Editing a nanobody against a GIY-YIG domain protein

The surface this nanobody covered had two main parts: an exposed strand with its neighbouring loops, and a helical face near the C-terminus where hydrophobic side chains sat among charged ones. It belonged to a GIY-YIG domain-containing protein from Candidatus Magasanikbacteria. Every structure and binding effect described here was computed, not measured.

Target sequence: MSEKNILYILQSLSHKDKFYVGITNRENERIDEHNRGQTISTKKYRPWKVIYTEEFENKSESMKREKYLKSINGYKERLEIIEKNKTK

Starting nanobody: QVQLQESGGGLVQPGGSLRLSCTASESISSFLAVGWYRQISGKERELVARIHMDDNSTDYSDSVKGRFTITRDNTKNTVYLQMNSLKRGDTAVYYCNAYTTEGEDYVFIWGQGTQVTVSS

In silico complex, binder last:
Amino acid sequence: MSEKNILYILQSLSHKDKFYVGITNRENERIDEHNRGQTISTKKYRPWKVIYTEEFENKSESMKREKYLKSINGYKERLEIIEKNKTK
Amino acid sequence: QVQLQESGGGLVQPGGSLRLSCTASESISSFLAVGWYRQISGKERELVARIHMDDNSTDYSDSVKGRFTITRDNTKNTVYLQMNSLKRGDTAVYYCNAYTTEGEDYVFIWGQGTQVTVSS
């Protein structure tokens, strides 16, 4: 089974100003896990929707992208992505 | 928990100036960015200006470049928007905004807004 390597950004439907960045190899299953409350960090602002995705050839590249976007060097790009894709 | 308090709005003639202030209930250096958005009647809220806390770099919308200046004063936990050469099209509710983290989440925090009216 080929591995999908996806970076995603979520926006809370209940708190439209809350966002989360993650990676997954199965987008639909991972989003369902967030919305069932199986991730402590996203549980309190359920439900969530995906506003942005990037695909990668391998897990190492998706992990590098996630680390970059979560870092002080990459947050300006993360903010730009959120601004362009969020529900206003 | 974090609160943003705007002030400085009002009525001004075209060509006039106003300075908006946004005072945070916590240290502004703990945020990633602080800025101003505005909502022109009948339009969606739009970015006006933003200052990034790590390096003081700034973003301005094209419609305000050269006329508006964003600055910070960490000792007063305040970010200022100096608005010069005001035009009737600048009439809007101006909102202070902070971008920060809450746990692992990325969060926008909003003030209540302050009205700026440019009218002759």

Numbering runs sequentially along each chain and follows no antibody scheme. At the start, the binder's CDR3 paired its backbone with target D17 and F19, while CDR1 and CDR2 met the helix around target Y75 and K76. Each trial was made on the best design so far, called the parent.

Trial 1 was Y106W in CDR3, and the verdict was reduced predicted binding. The tyrosine had lain against target F19, V21 and R78, with a main-chain hydrogen bond to F19. The variant could not be placed reliably, so a poor fit of the larger ring was only a possible explanation.

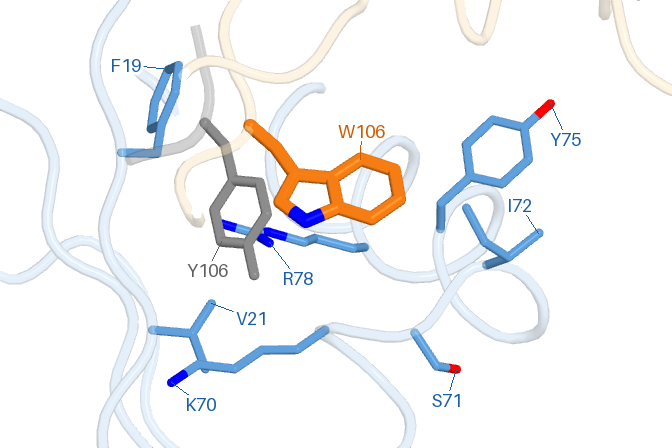
Y106W near target F19, V21 and R78, with the old side chain gray, the new one orange and target residues blue. These views use one predicted model apiece and draw its polar contacts as dashes; the discussion ignores those that don't recur across predictions.

Owing to L32V in trial 2, the modelled complex weakened greatly. This CDR1 leucine had touched target Y75 and hydrogen-bonded to it through its backbone. No dependable structure emerged, but valine is shorter and branches closer to the backbone, which may have disturbed either interaction.

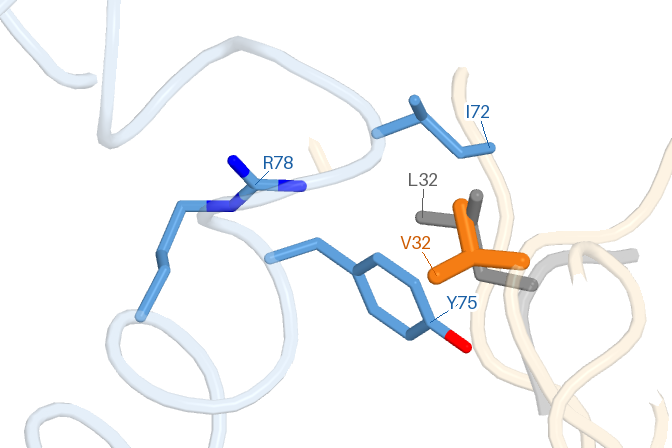
L32V beside target I72, Y75 and R78.

Trial 3 combined L32K, R50I and F108R, and by the model's reckoning the variant bound far more weakly than the parent. The edits replaced the leucine on target Y75, a CDR2 arginine paired with target E83, and a CDR3 ring resting on target F19, L79 and I82. Putting charges into two hydrophobic contacts plausibly hurt, but the binding geometry was uncertain and the blame could not be divided.

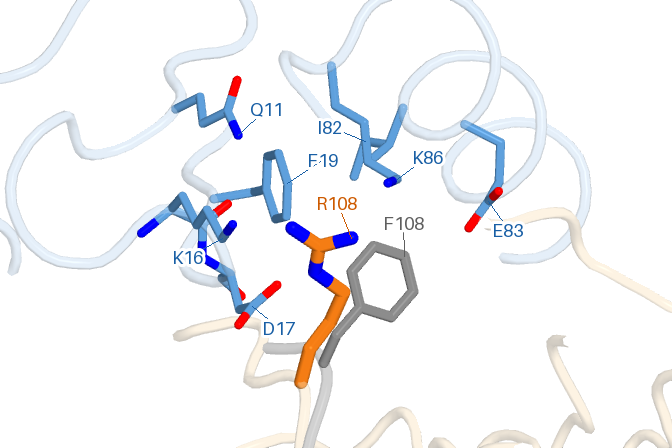
F108R laid onto the parent's pose, near target D17, F19, I82 and K86.

For R50K, H52D and D54W in trial 4, the computed verdict was much poorer binding. In the parent's CDR2, R50 and D54 had formed salt bridges with target E83 and K76 respectively, and H52 had hydrogen-bonded to target Y75. The variant found no convincing position, perhaps because the loop's charge and shape both changed.

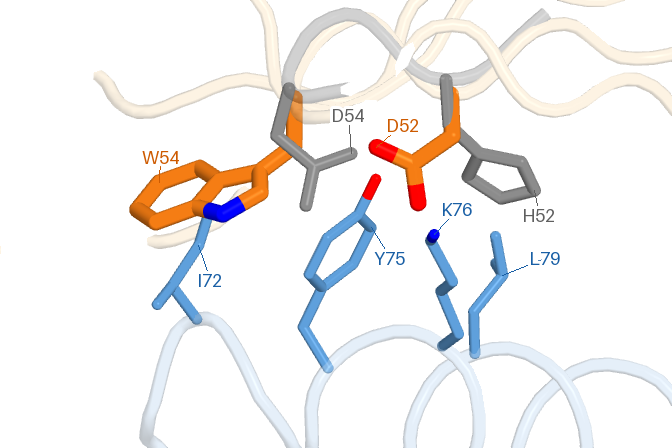
D54W and H52D laid onto the parent's pose, with target I72, Y75, K76 and L79.

With H52F and F108L in trial 5, the predicted complex strengthened, and both edits were carried forward. F52 stayed against target Y75 and K76 without the histidine's hydrogen bond, and binder D54 now bonded to Y75 instead. L108 kept the backbone bond to target D17 but no longer reached L79 or I82, and binder R50 lost its salt bridge. A more hydrophobic ring at 52 may have outweighed those losses, though neither edit was tested alone.

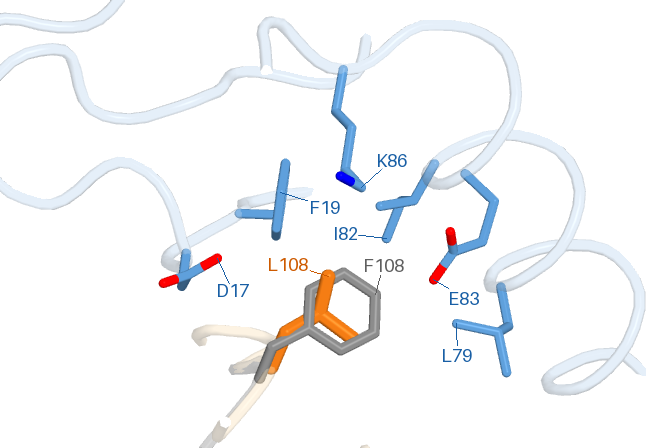
F108L among target D17, F19, L79 and I82.

Trial 6 made F31L, which the model rated a stronger binder, so it became the parent. Neither side chain at this CDR1 position touched the target consistently, and the contacts did not explain the gain.

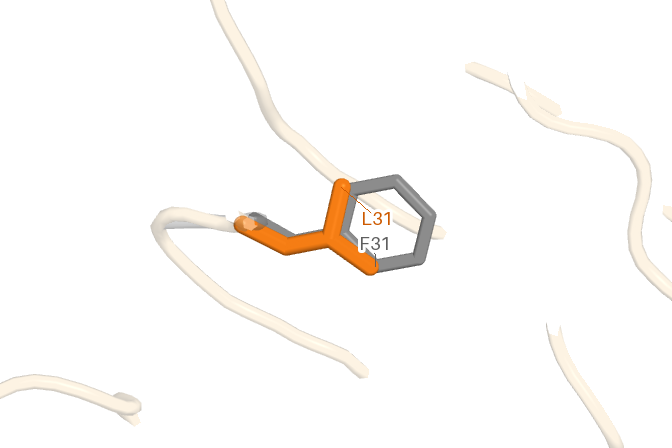
F31L, with no target residue close enough to draw.

The verdict on L32A and Y106F in trial 7 was a large drop in predicted binding. Alanine removed most of the side chain that had met target Y75, while phenylalanine removed a hydroxyl from the ring beside target V21 and R78. There was no trustworthy structure to inspect, although trial 2 made position 32 a reasonable suspect.

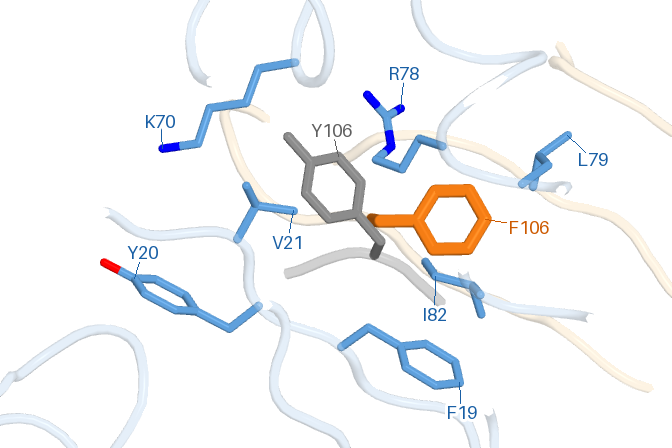
Y106F near target F19, V21, K70 and R78.

Owing to D54S, D55T and Y99F in trial 8, the computed complex became much weaker. In the parent, D54 had hydrogen-bonded to target Y75, D55 had paired with target K76, and Y99 in CDR3 had hydrogen-bonded to target R78. The variant's placement was unresolved, but removing two acids and a hydroxyl probably suited this basic stretch of helix poorly.

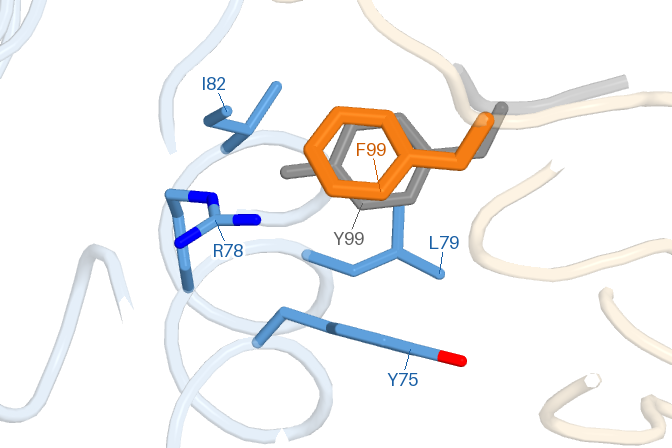
Y99F beside target Y75, R78, L79 and I82.

Trial 9 brought N56S, D105F and L108N, and by the model's reckoning the variant bound more strongly, so all three were kept. D105 had only grazed the target, whereas F105 settled against target Y20, T42, Y45 and W48, a largely aromatic patch well suited to a phenyl ring. Position 56 made no lasting contact either way, N108 retained only target D17, and binder E102, E104 and V107 each lost a contact. The new aromatic packing was the likeliest source of the gain, though it was not isolated.

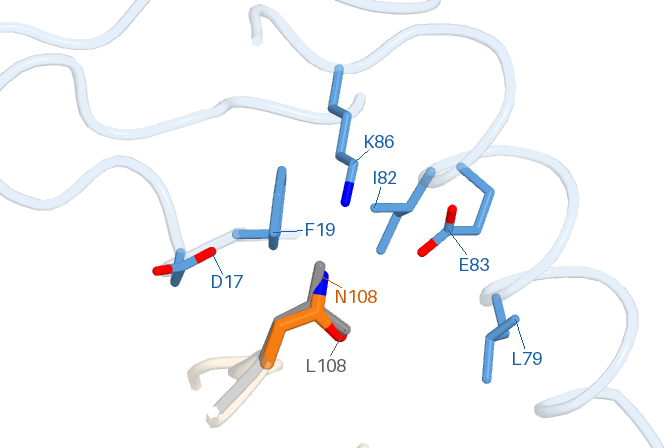
L108N near target D17, F19 and K86.

For N108F alone in trial 10, the verdict was improved predicted binding, and this became the parent. The restored phenylalanine kept the backbone bond to target D17 and spread across F19, L79, I82, E83 and K86. Its ring apparently bridged strand and helix in a way the small, polar asparagine could not. An edit carried along in a successful group was therefore not necessarily the best choice for its position.

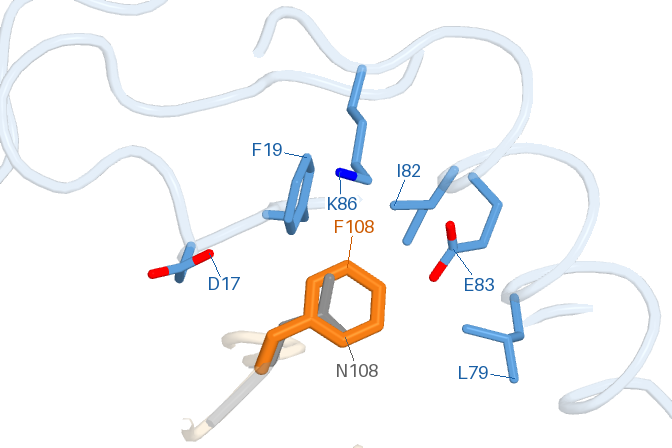
N108F among target F19, L79, I82, E83 and K86.

With D55S and F105D in trial 11, the modelled complex weakened sharply. S55 lost the salt bridge to target K76, and binder S57 lost its hydrogen bond to the same lysine. D105 merely brushed the aromatic patch that the phenylalanine had covered. Two separate sites loosened together, and either could have driven the result.

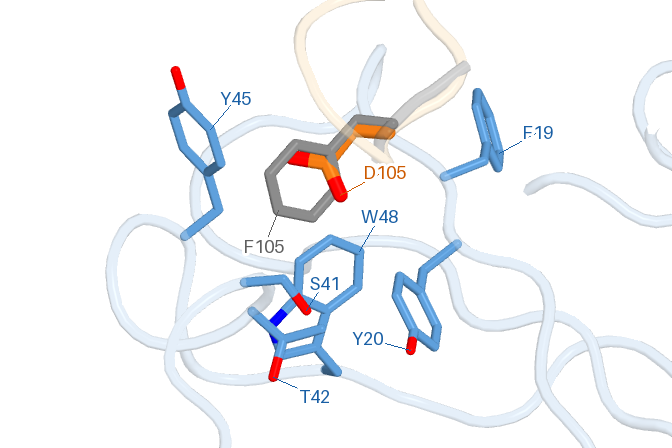
F105D beside target Y20, T42, Y45 and W48.

Trial 12 combined Y99F, Y106D and F108H, and the model judged the variant about as good a binder as the parent, which stayed in place. F99 lost the hydrogen bond to target R78, but D106 formed a salt bridge with that arginine. H108 gave up most of the phenylalanine's packing and hydrogen-bonded to target E83. Both backbone bonds to target D17 and F19 survived, so the new polar contacts may have offset the losses.

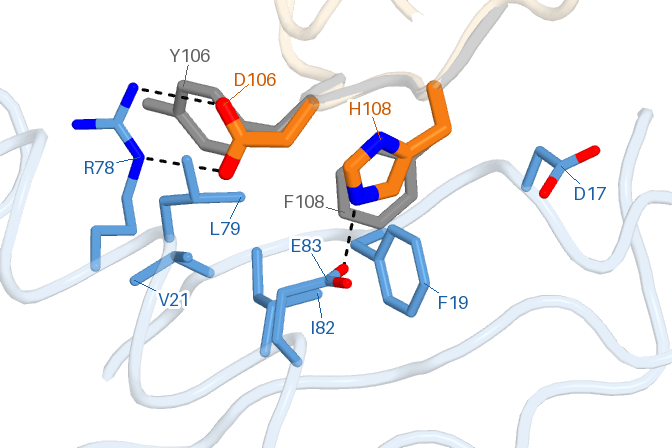
F108H and Y106D with target D17, F19, R78 and E83.

The computed verdict on E104F and F105A in trial 13 was reduced binding. F104 leaned on target S41 where the glutamate had hydrogen-bonded, and A105 was too short to cover the patch around target Y45 and W48. A ring one position earlier did not seem to substitute for one at 105.

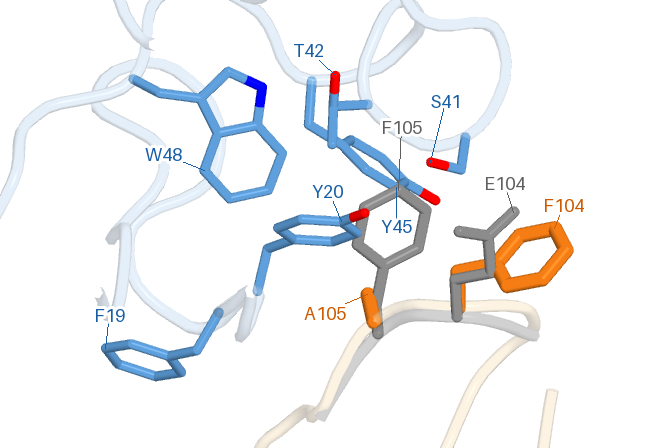
F105A and E104F near target Y20, S41, Y45 and W48.

Owing to F52Q, Y99G and Y106F in trial 14, the predicted complex weakened greatly. Q52 let go of target Y75, K76 and L79, G99 offered only a backbone bond to Y75, and the ring at 106 shifted from target F19 and V21 toward the helix. Binder L32, Y37 and D54 all lost hydrogen bonds. New contacts, including a salt bridge from binder D59 to target K76, apparently could not make up for two missing rings and the rearranged interface.

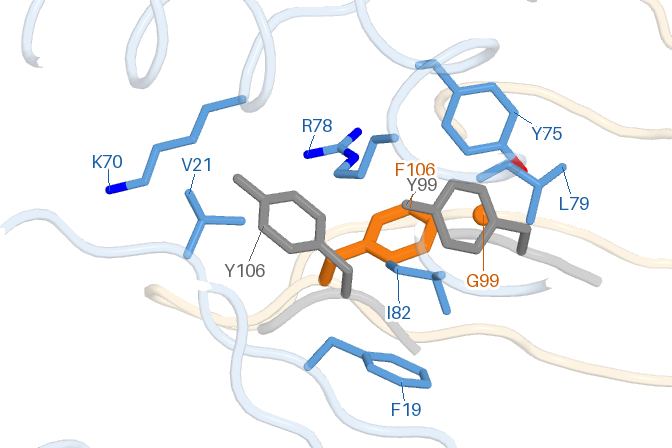
Y106F and Y99G with target F19, V21, Y75, R78 and L79.

Trial 15 made L32V, F52I and D54G, giving a far weaker binder by the model's reckoning. All three positions still contacted target Y75, but V32 lacked the leucine's backbone bond, I52 no longer reached target K76 or L79, and G54 lost both target I72 and the K76 salt bridge. Touching Y75 alone seemed insufficient to hold this helix well.

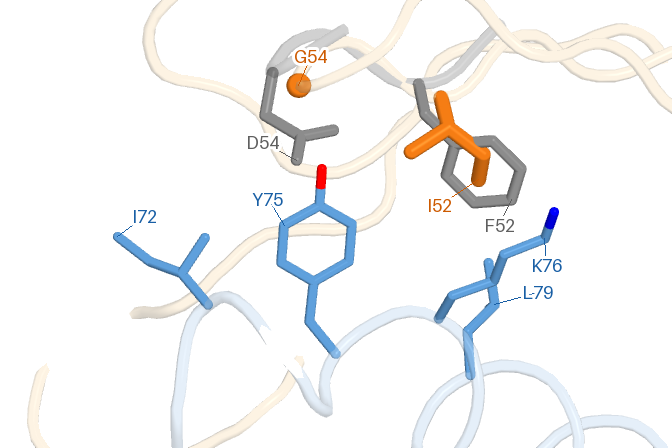
F52I and D54G beside target I72, Y75, K76 and L79.

For L32T and R50E in trial 16, the verdict was much lower predicted binding. Threonine shortened the side chain facing target Y75, and glutamate put an acid where arginine had paired with target E83. Charge repulsion was plausible, but no clear binding mode emerged, and the edit at 32 might have sufficed.

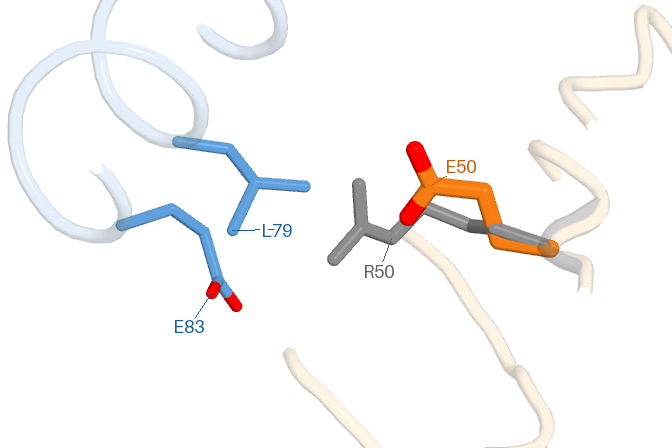
R50E laid onto the parent's pose, near target L79 and E83.

With Y106W and V107N in trial 17, the computed complex became much weaker. W106 kept its backbone bond to target F19, but its ring left F19 and reached K70. N107 exchanged valine's nonpolar contact with target K18 for a hydrogen bond. These modest changes did not fully explain so large a loss, although tryptophan had also fared poorly in trial 1.

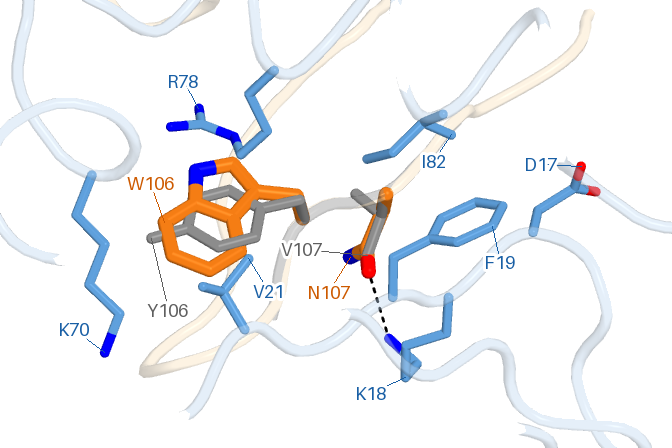
Y106W and V107N with target K18, F19, V21, K70 and R78.

The best design overall came from trial 10 and was predicted to bind far better than the start. It carried F31L, H52F, N56S and D105F, with position 108 back at its original phenylalanine.

Final nanobody: QVQLQESGGGLVQPGGSLRLSCTASESISSLLAVGWYRQISGKERELVARIFMDDSSTDYSDSVKGRFTITRDNTKNTVYLQMNSLKRGDTAVYYCNAYTTEGEFYVFIWGQGTQVTVSS

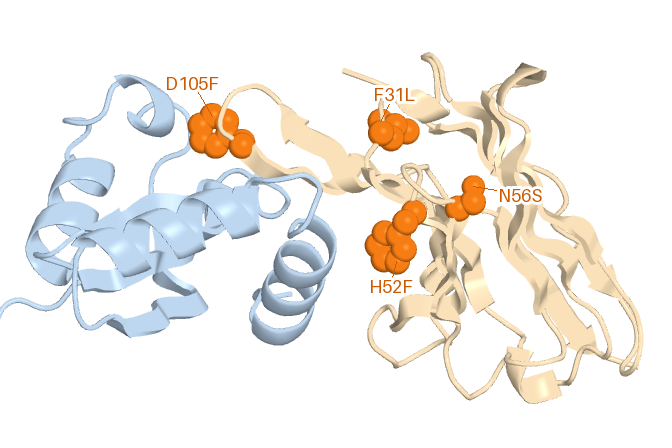
The whole final complex, with the target pale blue, the binder pale orange and the side chains that differ from the start as orange spheres.

Taken together, the predictions favored a CDR3 whose backbone at 106 and 108 paired with target F19 and D17. They favored phenylalanine at 105 for the target's Y20, Y45 and W48 patch, and phenylalanine over asparagine at 108 to span strand and helix. Binder tyrosines at 99 and 106 served well around target R78, though a combination with aspartate at 106 did about equally well.

Along the helix, the favored binder had leucine at 32 on target Y75, an aromatic ring at 52, acids at 54 and 55 facing target K76, and arginine at 50 facing target E83. Leucine was also preferred to phenylalanine at 31, for no visible reason. Single edits argued most directly against valine at 32 and tryptophan at 106. Grouped edits suggested also avoiding other replacements for L32, small or polar residues in place of the rings at 52 and 105, and removal or reversal of the CDR2 charges.